An arginine on an exposed strand sets the character of this site: it offers positive charge and a long side chain at the centre of a surface otherwise lined with valine, threonine and phenylalanine. The target is a DUF3060 domain-containing protein from Mycobacteriaceae, and the binder is an antibody Fv. Every structure here is a model, and whether a mutation helps, harms or leaves binding unchanged is likewise a computed judgement, not a measurement.

Target: MNWTTVAGALATCVVTIAVTPAAPPPAAHAKNGDTHVTGQGLEQTLDCNESTLIVNGTSNIVTAKGTCWAVTVMGSSNTVVADTVVNDITVYGWDATVFYKNGDPFIWDRGRELGMVNRIQRVGP
Starting binder, heavy then light chain: VH: QVQLQQSGAELVKPGASVKISCKASGVTFTDHFMNWVKQRPGKGLEWIGQIDPGSGYANYNGKFKGKATLTADKSSSTAYMQLSSLSSEDSAVYFCARQGVNEDYTGMDYWGQGTSVTVSS VL: DIQMTQTTSSLSASLGDRVTISCRASQDINDFLNWYQQKPDGTVKLLIYYASTLQSGVPSRFSGSGSGTDYSLTISNLEQEDIATYFCQQDLRYPLTFGGGTKLEIK

Structure prediction before any mutation:
Amino acid sequence: MNWTTVAGALATCVVTIAVTPAAPPPAAHAKNGDTHVTGQGLEQTLDCNESTLIVNGTSNIVTAKGTCWAVTVMGSSNTVVADTVVNDITVYGWDATVFYKNGDPFIWDRGRELGMVNRIQRVGP
Amino acid sequence: QVQLQQSGAELVKPGASVKISCKASGVTFTDHFMNWVKQRPGKGLEWIGQIDPGSGYANYNGKFKGKATLTADKSSSTAYMQLSSLSSEDSAVYFCARQGVNEDYTGMDYWGQGTSVTVSS
Amino acid sequence: DIQMTQTTSSLSASLGDRVTISCRASQDINDFLNWYQQKPDGTVKLLIYYASTLQSGVPSRFSGSGSGTDYSLTISNLEQEDIATYFCQQDLRYPLTFGGGTKLEIK
Repeated sequence: MNWTTVAGALATCVVTIAVTPAAPPPAAHAKNGDTHVTGQGLEQTLDCNESTLIVNGTSNIVTAKGTCWAVTVMGSSNTVVADTVVNDITVYGWDATVFYKNGDPFIWDRGRELGMVNRIQRVGP
Repeated sequence: QVQLQQSGAELVKPGASVKISCKASGVTFTDHFMNWVKQRPGKGLEWIGQIDPGSGYANYNGKFKGKATLTADKSSSTAYMQLSSLSSEDSAVYFCARQGVNEDYTGMDYWGQGTSVTVSS
Repeated sequence: DIQMTQTTSSLSASLGDRVTISCRASQDINDFLNWYQQKPDGTVKLLIYYASTLQSGVPSRFSGSGSGTDYSLTISNLEQEDIATYFCQQDLRYPLTFGGGTKLEIK
């Protein structure tokens, strides 16, 4: 088999050696980039639109409709209520709350690993 | 069967401290926050705070910072609340109540029987 | 802080009645509303969580409804054992807060 077959395999399935650009790895990143909410005491309802929702600051409440690729929470006392989270929920802050209704995201409570209190929970029967 | 057994009633003098215990059985102690709730006679319920028994970290209602200190002992499956600098406003029944950590959401699904604290001069 | 209001502090009803207890939040709480029963001997148990989900072991005559800022607990076919004080509680945002309670008495 020649190098052309190797290039063809690259286009459909994906670990090739190479100097040719590989097909992107399975998407570890949001299709639509990042959505940022940063402030103090903000209350927002937004459509995640397949982005990564990033919440920072203090005492913000974010209701995220639609599908979030991921949710990342920093700062303190922030609350996120998300409809669907696909890839991960990652919390670096403290006194944070993340509720999600659908999806099977990887949960990474970096705050709790450092002895902080956060709650990250699926809601609904 | 989950049980939360609290320590007995306390009669104490103003300015003293008291430490209330809440022993959990029938459940993995580190899988649940332990909440503490105050009820004055004929009054509603006030959330004091919660402790994560796994990390030992506690989150407090700002009204009770400096008044209450929450701790937990994993080896005995017992949560504690210490109340300091007691005054007549601290006379109440105090409850412990558990709630899940990083699991499917519920409310405070099991409560202790309550501990009465009476501060008398 | 999110304030929880139960405007009815006391309610009388007859055995077999349908009773509705109301609870209002000072802001949208996204269905993070729980109901607790405190019996006359002081014991407390969870009845309903997440606005409408019945806790295991609770009789089906209890139900919860509502959304946004307005929530209700309904007791159908009232029984003697339902004499208690009922508290709502929001769980969206720290500090966790309770309503003032509604005491239910049998006529």

The arginine is Arg119. In the starting model L:Asp91 forms a salt bridge with it, and L:Tyr94 and H:Phe33 pack against it. Binder residues carry the prefix H: or L:, and target residues carry none. Numbering is sequential along each chain. Each design is compared with the incumbent, the best design so far.

## Design 1: L:Arg93Trp

L:Arg93 sits in CDR-L3. In the incumbent it forms a salt bridge with Glu43, its side chain hydrogen-bonds to the backbone of Ser59, and it packs on Ser59 and Ile61. With L:Arg93Trp, binding is predicted to weaken greatly, and the incumbent stays. The model gives no reliable placement for the tryptophan. The likely reason is that a bulky, uncharged ring cannot replace the arginine's polar contacts.

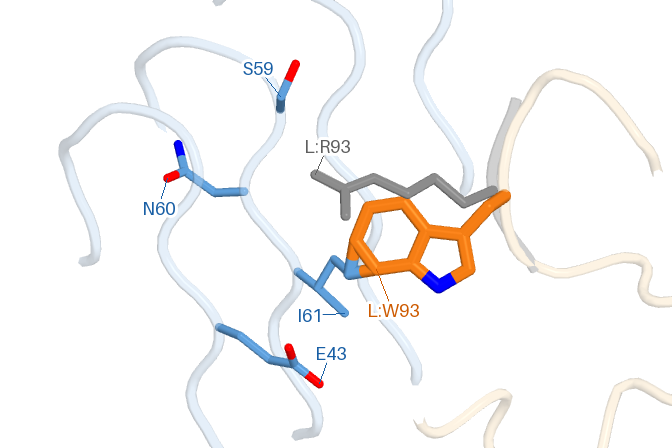
L:Arg93Trp beside Glu43, Ser59, Asn60 and Ile61, with the old side chain in gray, the new one in orange and the target's residues in blue. Only one of the repeated predictions is pictured each time, with dashes for its possible hydrogen bonds; the description keeps to bonds found in a majority of the models.

## Design 2: L:Phe32Glu

L:Phe32, in CDR-L1, packs on Val81, Phe99 and Val123, a nonpolar patch of the target. The L:Phe32Glu mutation appears strongly detrimental to binding in the prediction, so the incumbent stays. No trustworthy pose emerges for the glutamate. Placing a negative charge against three nonpolar side chains probably costs more than it returns.

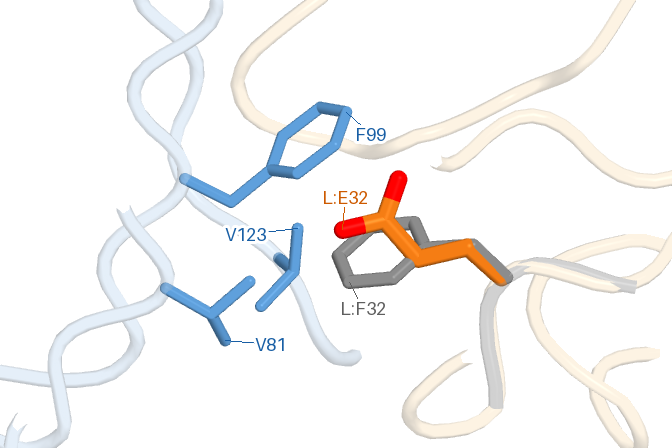
L:Phe32Glu near Val81, Phe99 and Val123, laid onto the earlier design's pose.

## Design 3: L:Leu92Lys

L:Leu92, in CDR-L3, packs on Thr79. The L:Leu92Lys variant binds the target much worse, according to the prediction, and the incumbent is unchanged. The lysine has no dependable modelled position. A plausible reason is charge: a lysine gains little from this largely uncharged surface, and Arg119 nearby is also positive.

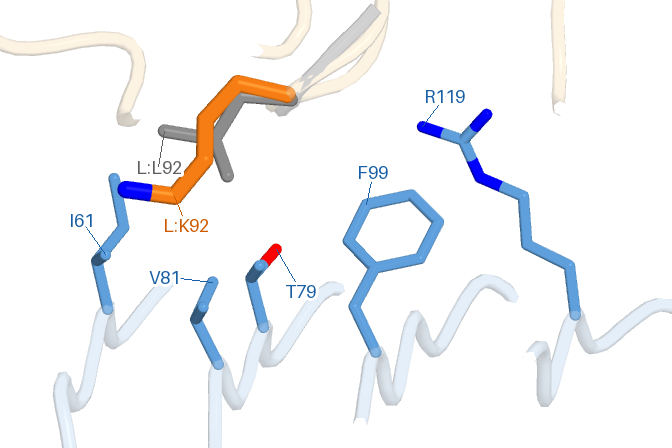
L:Leu92Lys near Ile61, Thr79, Val81, Phe99 and Arg119, laid onto the earlier design's pose.

## Design 4: H:Val101Lys

H:Val101, in CDR-H3, only grazes Arg112 and Gln121. With H:Val101Lys, binding is predicted to improve, and this design becomes the incumbent. The new lysine lies close to Arg112, a residue of the same charge, which should if anything be unfavourable. The contacts therefore do not explain the gain.

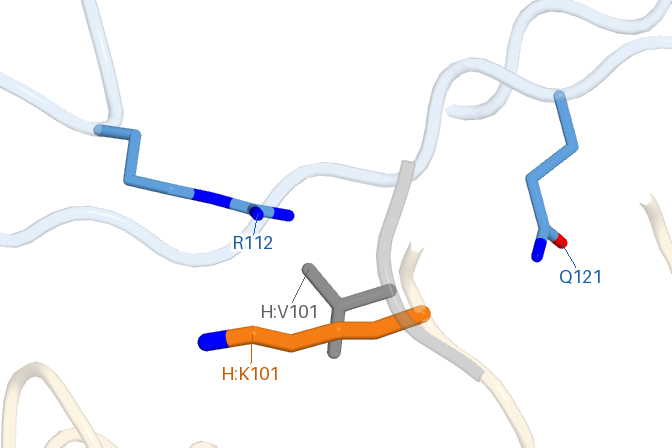
H:Val101Lys near Arg112 and Gln121.

## Design 5: H:Ser55Asn

H:Ser55, in CDR-H2, packs on Gly115. The H:Ser55Asn mutation appears inconsequential for binding in the prediction, and the incumbent is kept. The asparagine side chain hydrogen-bonds to the backbone of Met116, while the packing on Gly115 is no longer seen. One modest contact may simply offset the other.

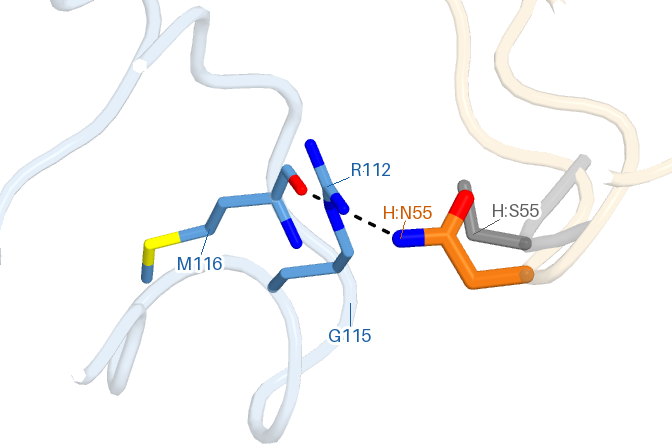
H:Ser55Asn near Arg112, Gly115 and Met116.

## Design 6: H:Asp104Glu + H:Thr106Val + L:Tyr94Phe

H:Asp104 makes slight contact with Gln121 and Arg122, H:Thr106 has no steady contact, and L:Tyr94 packs on Arg119. The H:Asp104Glu + H:Thr106Val + L:Tyr94Phe variant binds the target about equally, by prediction, and the incumbent stays. H:Glu104 keeps the same slight contacts, and H:Val106 still has none. L:Phe94 still packs on Arg119, presumably because the aromatic ring is retained. The salt bridge from H:Asp52 to Arg112 disappears without a visible penalty overall.

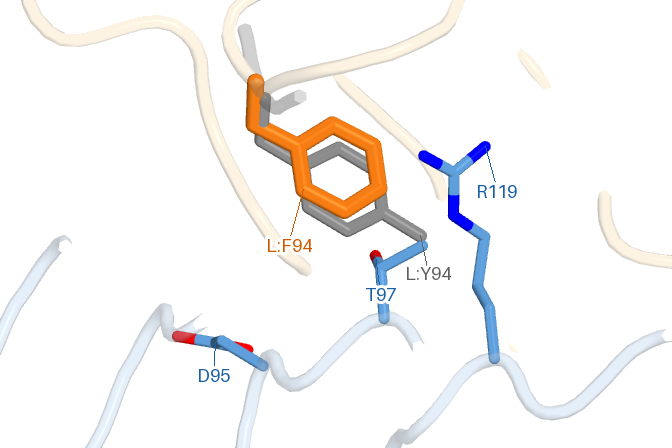
L:Tyr94Phe near Asp95, Thr97 and Arg119.

## Design 7: H:Phe33Leu + H:Tyr105Met + L:Leu96Val

H:Phe33 packs on Val117 and Arg119. H:Tyr105 packs on Phe99, Gln121 and Val123 and pairs backbone to backbone with Arg122. L:Leu96 only brushes Arg119. With H:Phe33Leu + H:Tyr105Met + L:Leu96Val, binding is predicted to weaken greatly, and the incumbent stays. None of the three new residues is placed reliably. The loss of two aromatic rings may be responsible, but this design cannot say which mutation matters.

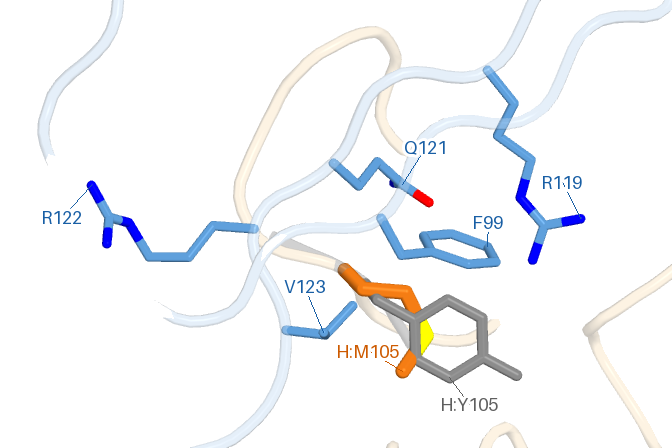
H:Tyr105Met near Phe99, Arg119, Gln121, Arg122 and Val123.

## Design 8: H:Glu103Pro

H:Glu103, in CDR-H3, lightly touches Gln121 and Arg122. The H:Glu103Pro mutation appears detrimental to binding in the prediction, and the incumbent is retained. The proline does gain a backbone-to-backbone hydrogen bond with Arg122, while H:Asp52 loses its salt bridge with Arg112. Removing a negative charge from the vicinity of Arg122 is one possible cause.

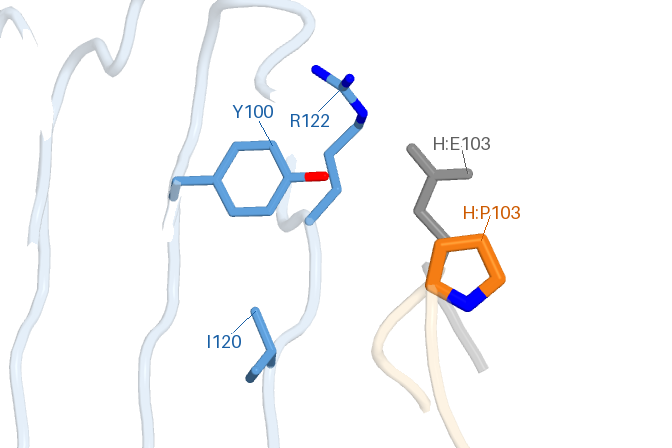
H:Glu103Pro near Tyr100, Ile120 and Arg122.

## Design 9: L:Arg93Leu

In the current incumbent, the side chain of L:Arg93 hydrogen-bonds to the backbone of Ser59 and packs on Ile61; its salt bridge with Glu43 is no longer present. The L:Arg93Leu variant binds the target better, the prediction suggests, and becomes the incumbent. The leucine packs on Ile61 and Thr79. Several polar contacts vanish elsewhere, including the H:Asp52 salt bridge with Arg112 and the hydrogen bond from L:Gln27 to Glu43. A medium-sized, uncharged side chain probably suits this patch.

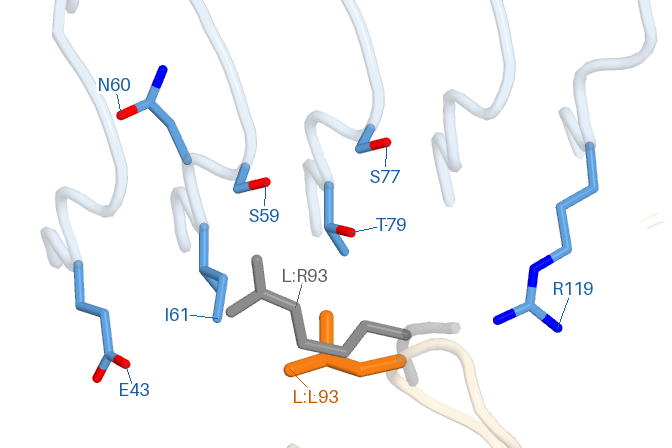
L:Arg93Leu near Glu43, Ser59, Asn60, Ile61, Ser77, Thr79 and Arg119.

## Design 10: H:Tyr105Met

This mutation, part of the triple in design 7, is now made alone. H:Tyr105 packs on Phe99, Gln121 and Val123 and shares a backbone-to-backbone hydrogen bond with Arg122. With H:Tyr105Met, binding is predicted to weaken greatly, and the incumbent stays. The methionine keeps every one of those listed contacts, so they do not account for the loss. What is missing is the aromatic ring and its hydroxyl, which probably matter here.

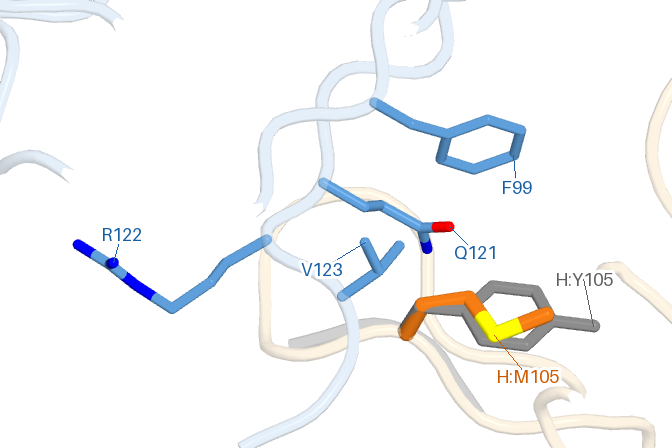
H:Tyr105Met near Phe99, Gln121, Arg122 and Val123.

## Design 11: H:Asp31Asn + H:Glu103Ser + L:Leu92Tyr

H:Asp31 has no steady contact. H:Glu103 now pairs backbone to backbone with Arg122. L:Leu92 packs on Thr79 and Phe99, and its backbone hydrogen-bonds to Arg119. The H:Asp31Asn + H:Glu103Ser + L:Leu92Tyr combination appears severely detrimental to binding in the prediction, and the incumbent stays. H:Asn31 still touches nothing steadily, and the backbone of H:Ser103 bonds to Gln121 instead. L:Tyr92 makes only faint contacts, perhaps because it is too large for leucine's place, though the blame cannot be divided among the three.

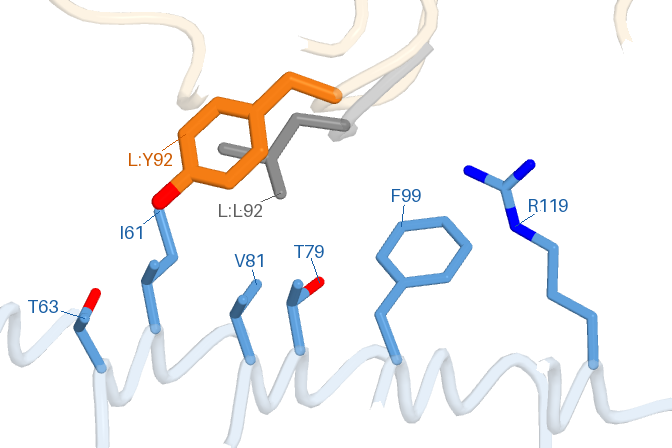
L:Leu92Tyr near Ile61, Thr63, Thr79, Val81, Phe99 and Arg119.

## Design 12: L:Ser52Asp

L:Ser52, in CDR-L2, has no steady contact with the target. The L:Ser52Asp variant binds the target about equally, as far as the prediction shows, and the incumbent is kept. The aspartate makes no steady contact either, which probably explains why the added charge has so little effect.

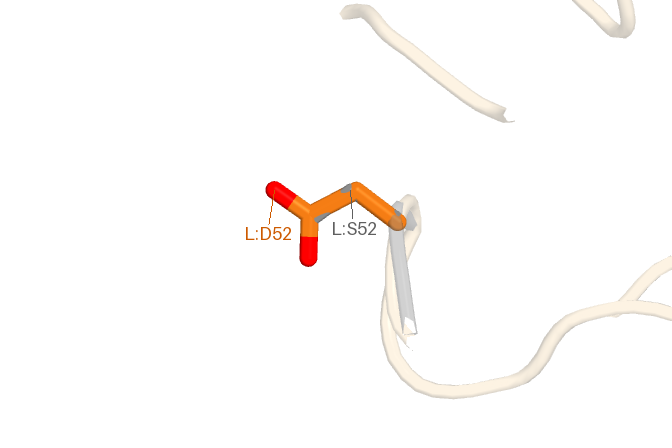
L:Ser52Asp, with no target residue close enough to be drawn.

## Design 13: L:Leu93Gln

L:Leu93 packs on Ile61 and Thr79. With L:Leu93Gln, binding is predicted to hold steady, and the incumbent stays. The glutamine side chain hydrogen-bonds to the backbone of Ser59 and still packs on Ile61. Nearby, the backbone hydrogen bond of L:Leu92 shifts from Arg119 to Thr79. The new polar contact may make up for the lost packing on Thr79.

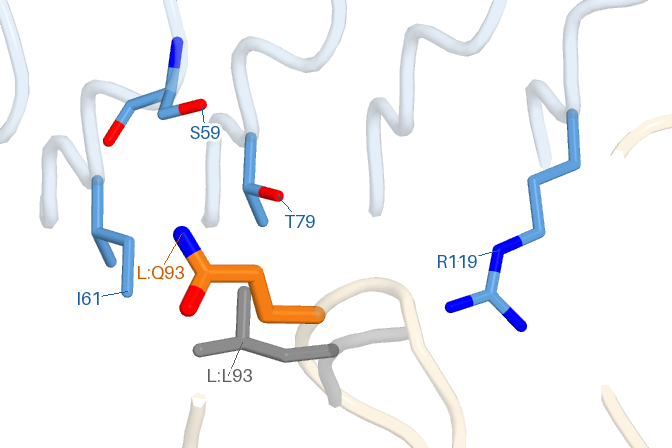
L:Leu93Gln near Ser59, Ile61, Thr79 and Arg119.

## Design 14: L:Tyr50Pro + L:Asp91Glu + L:Leu96Thr

L:Tyr50 packs on Val123 and Gly124. L:Asp91 forms a salt bridge with Arg119 and also a backbone hydrogen bond to it, while L:Leu96 barely reaches the same arginine. The L:Tyr50Pro + L:Asp91Glu + L:Leu96Thr combination appears detrimental to binding in the prediction, and the incumbent stays. L:Pro50 keeps only Val123, L:Glu91 keeps the backbone bond but not the salt bridge, and L:Thr96 has no steady contact. The lost salt bridge is a plausible contributor, but the three effects are not separated.

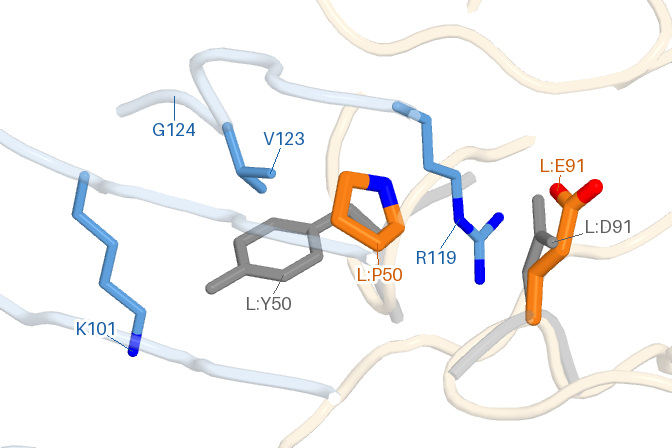
L:Tyr50Pro and L:Asp91Glu near Lys101, Arg119, Val123 and Gly124.

## Design 15: L:Leu92Asp

L:Leu92 packs on Thr79 and Phe99, with its backbone hydrogen-bonded to Arg119. The L:Leu92Asp variant binds the target much worse, the prediction indicates, and the incumbent stays. The aspartate has no reliable pose. Even with Arg119 nearby, a small charged group probably cannot replace leucine's nonpolar packing.

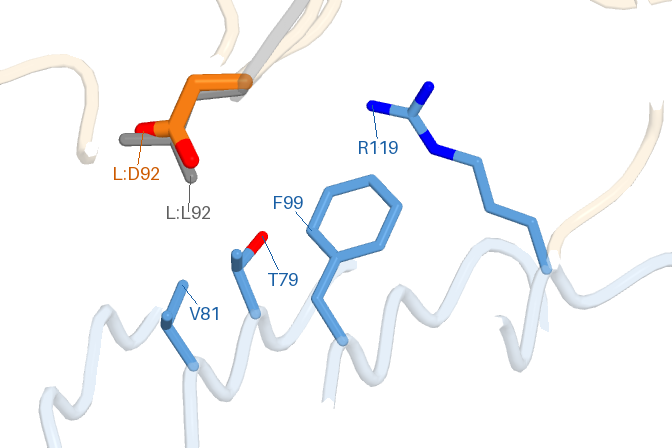
L:Leu92Asp near Thr79, Val81, Phe99 and Arg119, laid onto the earlier design's pose.

## Design 16: H:Gly100Pro + H:Asn102Gly + L:Asn30Gln

The backbone of H:Gly100 hydrogen-bonds to Gln121, and H:Asn102 scarcely touches Arg112 and Gln121. L:Asn30 hydrogen-bonds to Thr63 and packs on Val81. With H:Gly100Pro + H:Asn102Gly + L:Asn30Gln, binding is predicted to improve, and this design becomes the incumbent. H:Pro100 and L:Gln30 keep their predecessors' contacts, while the backbone of H:Gly102 gains a hydrogen bond to Gln121. That added bond may help, but the gain belongs to the trio as a whole.

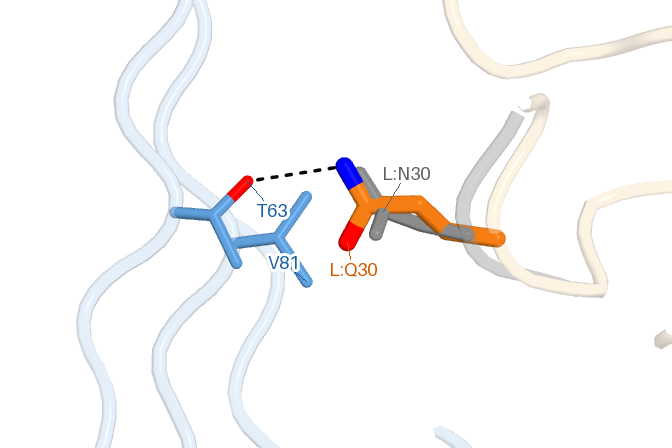
L:Asn30Gln near Thr63 and Val81.

## The final design

The last incumbent is the best overall, and it is predicted to bind far better than the starting binder. It carries H:Val101Lys, L:Arg93Leu, H:Gly100Pro, H:Asn102Gly and L:Asn30Gln.

Final binder, heavy then light chain: VH: QVQLQQSGAELVKPGASVKISCKASGVTFTDHFMNWVKQRPGKGLEWIGQIDPGSGYANYNGKFKGKATLTADKSSSTAYMQLSSLSSEDSAVYFCARQPKGEDYTGMDYWGQGTSVTVSS VL: DIQMTQTTSSLSASLGDRVTISCRASQDIQDFLNWYQQKPDGTVKLLIYYASTLQSGVPSRFSGSGSGTDYSLTISNLEQEDIATYFCQQDLLYPLTFGGGTKLEIK

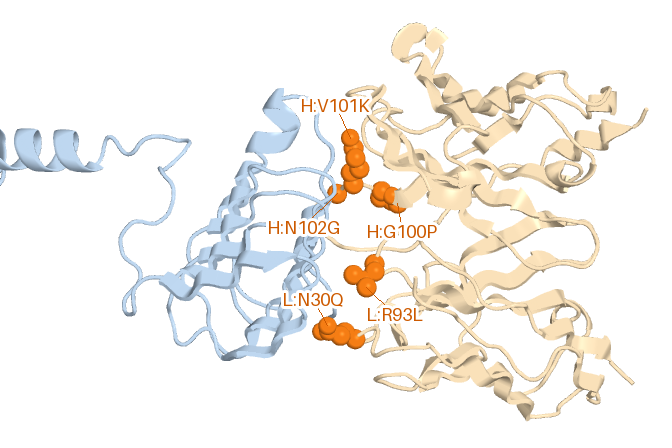
The whole final complex, with the target in pale blue, the binder in pale orange and the side chains that differ from the start as orange spheres.

## What this target wants from a binder

The predictions favor a nonpolar, partly aromatic core facing Val81, Phe99 and Val123. L:Phe32 belongs there, and glutamate in its place is strongly disfavored. H:Tyr105 should stay tyrosine, since methionine alone is costly even with its contacts preserved. L:92 calls for leucine: lysine and aspartate each fail badly in the predictions, and tyrosine does so in company with other mutations.

At L:93, leucine and glutamine score alike and leucine beats arginine, whereas tryptophan is best avoided. Around Arg119, the predictions favor keeping L:Asp91; glutamate there has been tried only within a weaker trio. An aromatic residue at L:94 seems sufficient, with or without its hydroxyl. H:Glu103 is worth keeping, since proline is worse and serine appears only in a poor combination.

Lysine at H:101 is favored over valine for reasons the contacts leave open. Proline at H:100, glycine at H:102 and glutamine at L:30 are supported only together. H:55 and L:52 tolerate the changes tried, so they offer little leverage.